User: My target is a DUF1877 domain-containing protein from an unclassified Streptomyces, and my binder is a nanobody.

Target: MNAYLQLRAVPPSALRNSATWLRKLFDDDDLAGDAVRDRMNRHRARNLDGHYGDHQLLYADAQVVLGGERVYPAGSKEPPFVVLTVAQATRVATFLTGSDFDDLWRPARAELLPRYGGAAEETRTRAAFASAHRELTAFYTATARHRNAVVKWLVP

Starting design: QVQLQESGGGLVQAGGSLRLSCAASGRDSNIEFMGWYRQAPGKERELVATINSKGGTVYADSVRGRFTIARDNAKNTVYLQMNSLNPEDTAVYYCNADPFNLSSTKDKDYWGQGTQVTVSS

This is the structural model for those sequences.
């Protein structure tokens, strides 16, 4: 599985740009000079593997992983960008900080466990989802504190 | 429709405290998010703090540790306790409410008229 979902915190001014400009933002994921900074600014971007949709099951309809306004690249077969405004990202952060992971896990586990080896693997599976949940919470909290928007993109 | 009534602003000496209140009323009784924003002269309106129905909070860096947002869900009222005030906190403070349900694809924000907070040195 080679595709993954990237969430990136961006200044709200970036949302006024065309889909072409947004595409360049992800192309400029050029890490020259920024590799060390990326480690120190881990809250600017978050990657989810090809099972990213499974993480959304924890959040029902909240726009944590999926959801937002679609922005389509002109004449392209590429997937659209999905954007959250500053206000929307702040609401996601507020939702996450108010969430108890056990309350999220309990209703989702019946659908998730068969995809990950069943009840015998529940301890490992739950731990992985809890870890990703903590990372998403940190990402959105930092995004909201810096008054940033979010761009979501399925990287081929 | 939601109406927001703010109170608690005023003039205070540096180092002092104020407590803002904002009560939401109207037909849309399920207010998921409430919060405070502020706008100083010549600046953009900025987040101060938000709180949701389950007590999740987000604070701006400039106020963390000094301000506390709290909410009484039964009264649809949000409070902002502002401690250790300094002149840079001088602004009009606006209450914000959003009856956003988690499946909404649109923002529907309500705003108060604002209350002035002035911190003198």
């Amino acid at each position: 599985m080679n595709a993954y979902l990237q969430l990136r915190a961006v200044p709200p001014s970036a949302l006024r740009n065309s889909a072409t400009w947004l595409r360049k933002l992800f192309d400029d994921d050029d890490l020259a000079g920024d590799a060390v900074r990326d480690r120190m600014n881990r809250h600017r971007a978050r990657n989810l593997d090809g099972h990213y949709g499974d993480h959304q099951l924890l959040y029902a309809d909240a726009q944590v992983v999926l959801g937002g306004e679609r922005v389509y690249p002109a004449g392209s077969k590429e997937p659209p960008f999905v954007v959250l405004t500053v206000a929307q990202a702040t609401r996601v952060a507020t939702f996450l900080t108010g969430s108890d992971f056990d309350d999220l896990w309990r209703p989702a586990r019946a659908e998730l466990l068969p995809r990950y080896g069943g009840a015998a693997e529940e301890t490992r599976t739950r731990a992985a989802f809890a870890s990703a949940h903590r990372e998403l919470t940190a990402f959105y909290t930092a995004t909201a504190r810096h008054r940033n928007a979010v761009v979501k993109w399925l990287v081929p | 429709q939601v109406q927001l009534q703010e109170s608690g602003g005023g003039l205070v000496q540096a180092g002092g405290s104020l407590r803002l209140s904002c009560a939401a009323s109207g037909r849309d009784s399920n207010i998921e998010f409430m919060g405070w924003y502020r706008q100083a002269p010549g600046k953009e309106r900025e987040l101060v703090a938000t709180i949701n129905s389950k007590g999740g909070t987000v604070y701006a860096d400039s106020v963390r540790g000094r301000f506390t947002i709290a909410r009484d869900n039964a009264k649809n009222t949000v409070y902002l306790q502002m401690n250790s005030l300094n002149p840079e906190d001088t602004a009009v403070y606006y209450c914000n409410a959003d009856p956003f349900n988690l499946s909404s694809t649109k923002d529907k924000d309500y705003w108060g008229q604002g209350t002035q907070v002035t911190v003198s040195s």

How does the nanobody sit?

Advisor: All structures and binding effects here are computed, with no binder made or assayed. Numbering runs sequentially along each chain, not by an antibody scheme.

The nanobody lies against a target helix. Its Phe33, Asn52 and Val58 surround target Thr94, while its Asp98 and Asp109 form salt bridges with target Arg91. In CDR3, Leu102 rests on target Ala62 and Phe95. Framework residues Glu46 and Asp61 pair with target Arg147 and Arg145, respectively. This design is the initial baseline.

User: What does the binder replacement F33L do?

Advisor: Phe33, in CDR1, lies against target Arg91 and Thr94. Leucine is predicted to weaken binding. No reliable pose emerges, but a flat ring may cover those residues better than a smaller, branched side chain.

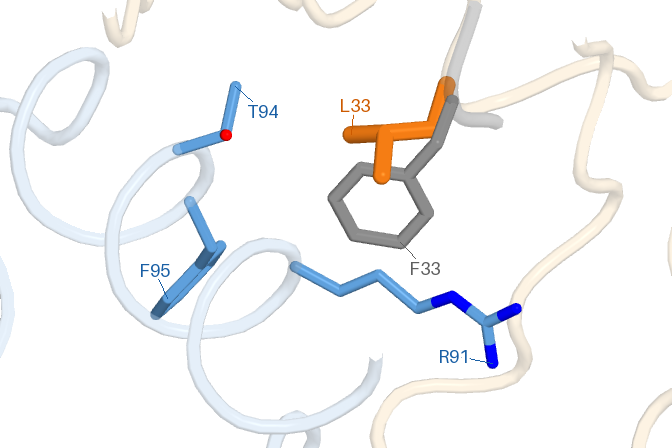
F33L near target Arg91, Thr94 and Phe95, with the old side chain gray, the new one orange and target residues blue. Only one of the repeated predictions is pictured each time, with dashes for its possible hydrogen bonds; the text counts only contacts that most of the models share.

User: And V58Y?

Advisor: Val58, in CDR2, nestles against target Ala93, Thr94 and Ala144. The calculation disfavors tyrosine. Its contacts are uncertain, though the space beside the alanines may be too shallow for a ring.

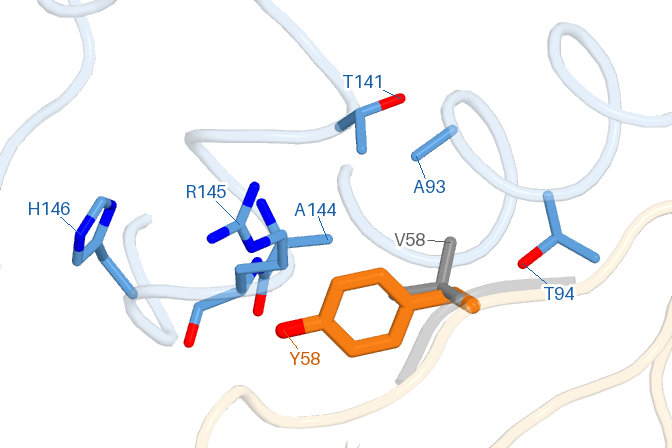
V58Y overlaid on the baseline pose, near target Ala93, Thr94 and Ala144.

User: How about F33W?

Advisor: This enlarges the ring that meets target Arg91 and Thr94. It is computed to be unfavorable, with no dependable pose. Since leucine also loses, the position seems to depend on shape as well as hydrophobicity.

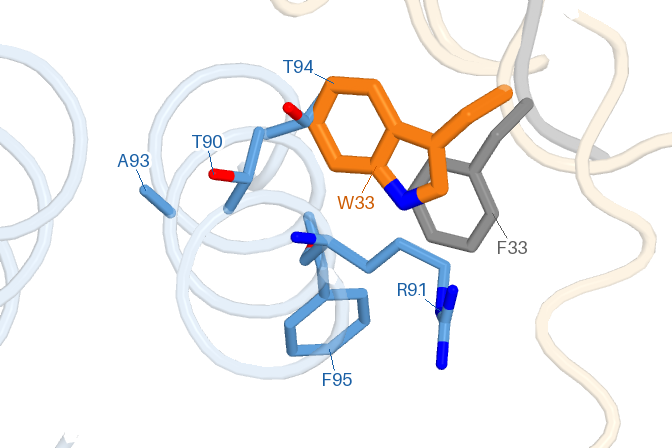
F33W overlaid on the baseline pose, near target Arg91, Thr94 and Phe95.

User: What happens with G56T?

Advisor: Gly56, in CDR2, grazes target Thr94, Thr97 and Gly98. Threonine is predicted to destabilize the complex, and its placement is unresolved. A side chain could crowd the helix or strain a turn that suits glycine.

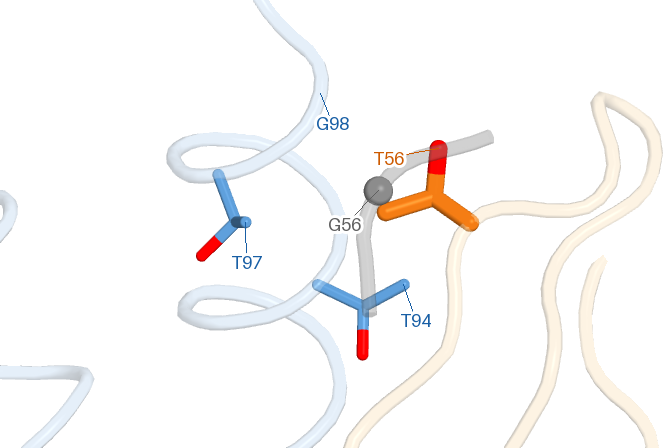
G56T beside target Thr94, Thr97 and Gly98.

User: What about F33D, T57Y and V58H together?

Advisor: Phe33 covers target Arg91 and Thr94, Thr57 has a backbone hydrogen bond to target Thr97, and Val58 meets target Ala93, Thr94 and Ala144. The design is disfavored by the calculation and cannot be placed reliably. Lost nonpolar packing is plausible, but no single replacement can be blamed.

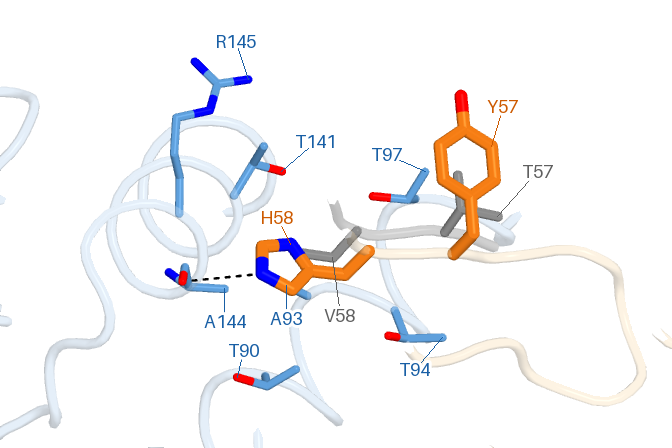
V58H and T57Y near target Ala93, Thr94, Thr97 and Ala144.

User: And G56D?

Advisor: This puts a carboxylate where glycine skims target Thr94, Thr97 and Gly98. It is computed to be strongly unfavorable. The geometry is uncertain, but stripping water from a charge may add to the cost of losing glycine.

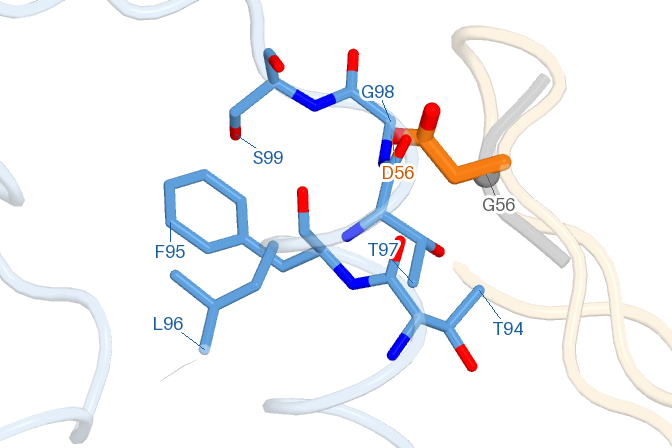
G56D overlaid on the baseline pose, near target Thr94, Thr97 and Gly98.

User: What does T50L do?

Advisor: Thr50, in CDR2, lightly contacts target Thr90 and Thr94. Leucine is predicted to weaken binding greatly, leaving no trustworthy pose. A light contact need not mean spare room, and the longer side chain may push the surfaces apart.

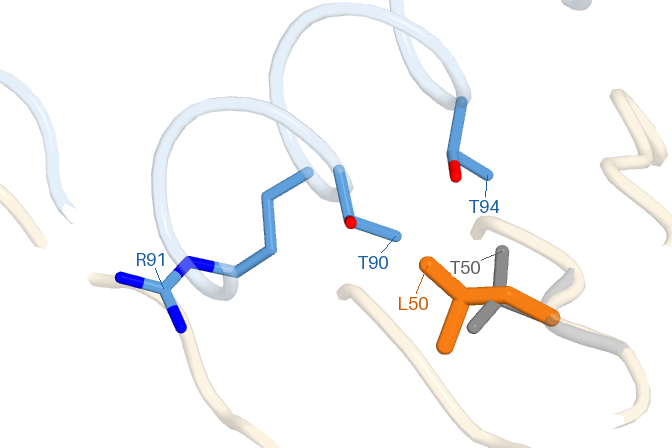
T50L overlaid on the baseline pose, near target Thr90, Arg91 and Thr94.

User: How does I51D fare?

Advisor: Ile51, also in CDR2, only brushes target Thr94. Aspartate is disfavored by the calculation, and its contacts are undetermined. This position usually faces a nanobody's core, so a charge might unsettle the loop from within.

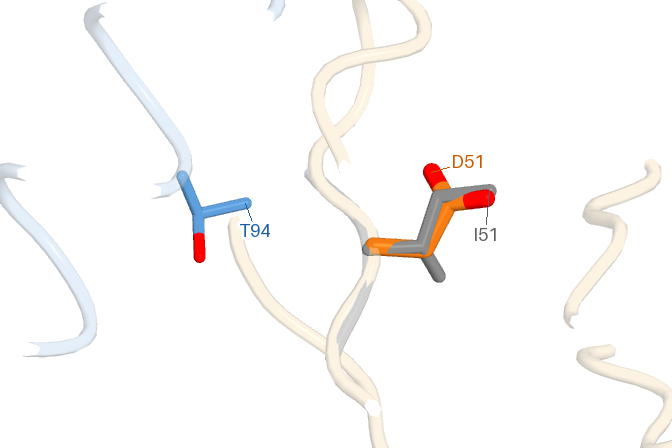
I51D beside target Thr94.

User: What about F33S, G56S and D107T?

Advisor: Phe33 rests on target Arg91 and Thr94, Gly56 skirts target Thr94, Thr97 and Gly98, and Asp107 in CDR3 has no consistent partner. The combination is predicted to destabilize the complex. No clear pose results. Losing the ring or the glycine could explain this, but their effects are not separated.

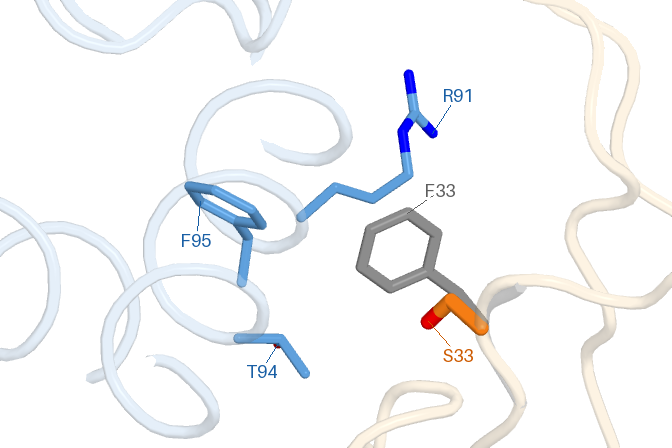
F33S overlaid on the baseline pose, near target Arg91, Thr94 and Phe95.

User: And K108N?

Advisor: Lys108, in CDR3, makes no lasting contact with the target. Asparagine is predicted to strengthen binding greatly, so this design becomes the baseline.

Asn108 has no steady partner either, but the pose shifts. Binder Glu46 loses its packing against target Arg147, as does binder Ser103 against target Asp61, and binder Phe100 leaves target Arg91. Binder Leu102 now also meets target Val64 and Arg91, and its backbone hydrogen-bonds to those of target Gln63 and Val64. Contacts at position 108 do not explain the gain. Removing a positive charge may help CDR3 settle near the target's arginine.

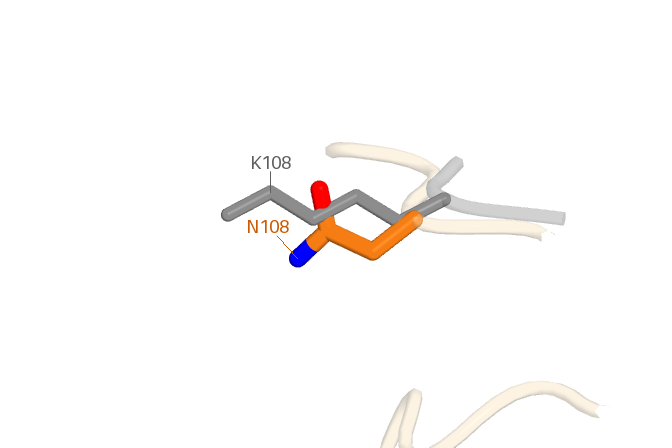
K108N, with no target residue close enough to be drawn.

User: What do I51V, L102M and S103N do on that baseline?

Advisor: Leu102 sits among target Ala62, Val64, Arg91 and Phe95. Ile51 brushes target Thr94, and Ser103 brushes target Gln63 and Val64. The design is computed to be highly unfavorable and has no reliable pose. Flexible methionine may anchor the loop less well than leucine, though either other replacement could contribute.

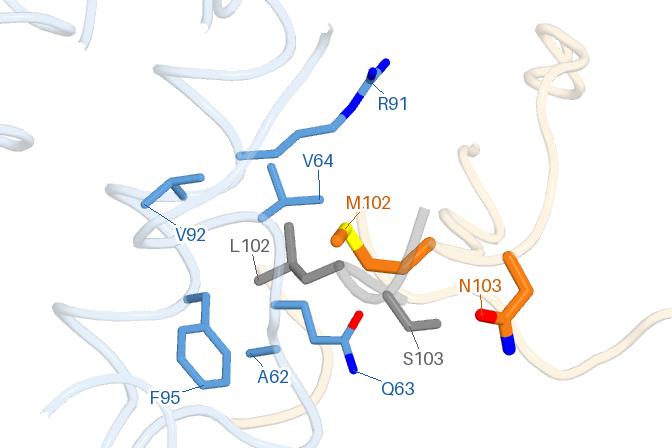
L102M and S103N overlaid on the baseline pose, near target Ala62, Gln63, Val64 and Phe95.

User: How about N101K?

Advisor: Asn101, in CDR3, makes glancing contact with target Asp61. Lysine is predicted to weaken binding. The pose shifts, with Lys101 grazing target Arg91 and binder Arg64 gaining packing against target Arg145. Both pairs bring positive charges together, which may account for the loss.

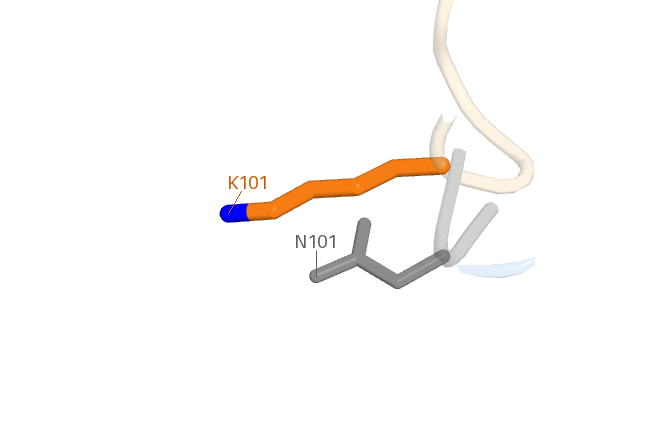
N101K, with no target residue close enough to be drawn.

User: And F33R, D98E and F100L together?

Advisor: Phe33 lies on target Arg91 and Thr94, Asp98 pairs with that arginine, and Phe100 has no stable contact. The calculation strongly disfavors this design, and its arrangement is unclear. The new arginine might repel target Arg91, and the longer glutamate might misalign the salt bridge, but neither effect is isolated.

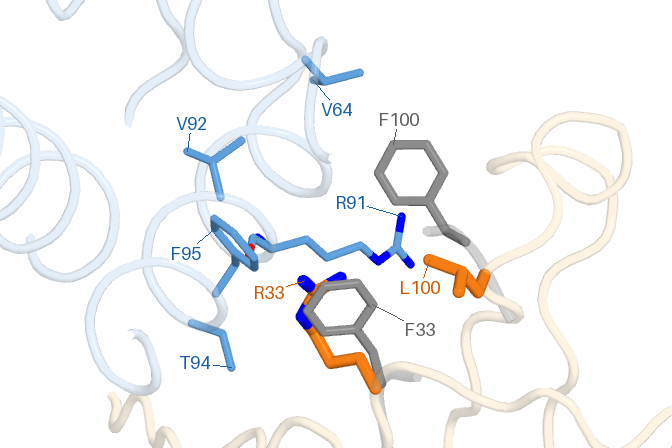
F33R and F100L overlaid on the baseline pose, near target Val64, Arg91, Thr94 and Phe95.

User: What does G56S do by itself?

Advisor: Gly56 still grazes target Thr94, Thr97 and Gly98. Serine is predicted to destabilize the complex severely, with no dependable pose. Threonine and aspartate also lose on the earlier baseline, suggesting that this spot needs glycine's small size or backbone freedom.

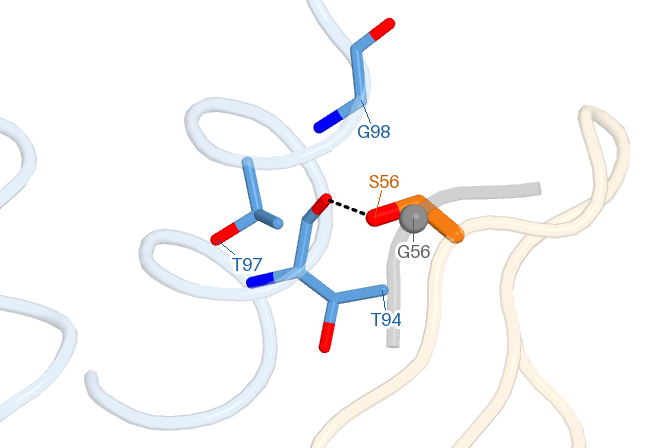
G56S beside target Thr94, Thr97 and Gly98.

User: What about F100N, S104T and D109L?

Advisor: All lie in CDR3. Phe100 has no steady partner, Ser104 brushes target Val64, and Asp109 forms a salt bridge with target Arg91. The design is computed to be strongly favorable and becomes the baseline.

Asn100 remains without a partner, Thr104 still brushes target Val64, and Leu109 only grazes target Arg91, so these contacts do not explain the gain. In this design, binder Asp98 and Asp107 pair with that arginine. The loop may adopt a better-fitting shape, but no replacement earns the credit alone.

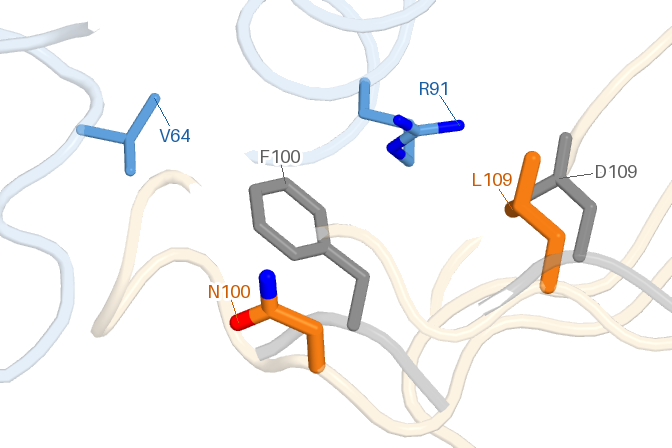
F100N and D109L near target Val64 and Arg91.

User: Which design is best overall?

Advisor: The one carrying F100N, S104T, K108N and D109L. It is predicted to bind far more strongly than the start, and its interface is modelled with confidence.

Final design: QVQLQESGGGLVQAGGSLRLSCAASGRDSNIEFMGWYRQAPGKERELVATINSKGGTVYADSVRGRFTIARDNAKNTVYLQMNSLNPEDTAVYYCNADPNNLSTTKDNLYWGQGTQVTVSS

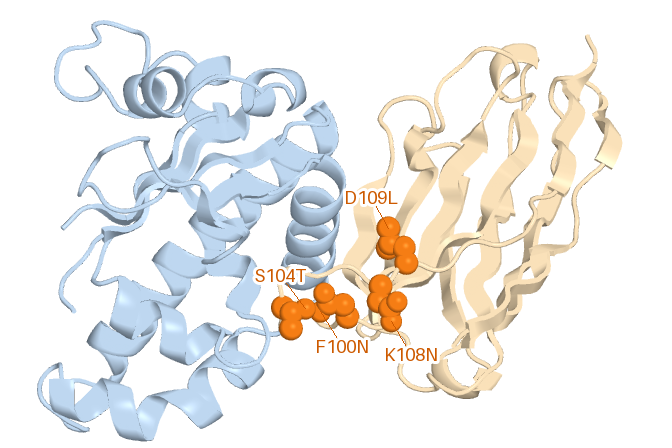
The whole final complex, with the target pale blue, the binder pale orange and side chains that differ from the start as orange spheres.

User: What does this target want from a binder?

Advisor: The predictions favor a close fit around its Arg91, Thr94 and Phe95. On the binder, that means a phenyl ring at 33, compact Thr50 and Val58, nonpolar Ile51 and glycine at 56. Asn52 adds packing against target Thr94, and Thr57 a backbone hydrogen bond to target Thr97.

In CDR3, the favored design tucks Leu102 among target Ala62, Val64, Arg91, Val92 and Phe95, with backbone pairing to target Gln63 and Val64. Binder Thr105 rests on target Gly68 and has a backbone hydrogen bond to target Gln88. Binder acids meet the target's arginines: Asp98 and Asp107 with Arg91, Asp61 with Arg145, and Glu46 with Arg147.

The predictions disfavor resizing binder Phe33, adding bulk at 50, 56 or 58, and placing aspartate at 51 or lysine at 101. The computed gains come from changing CDR3 around a retained Leu102, mostly at positions with little direct contact.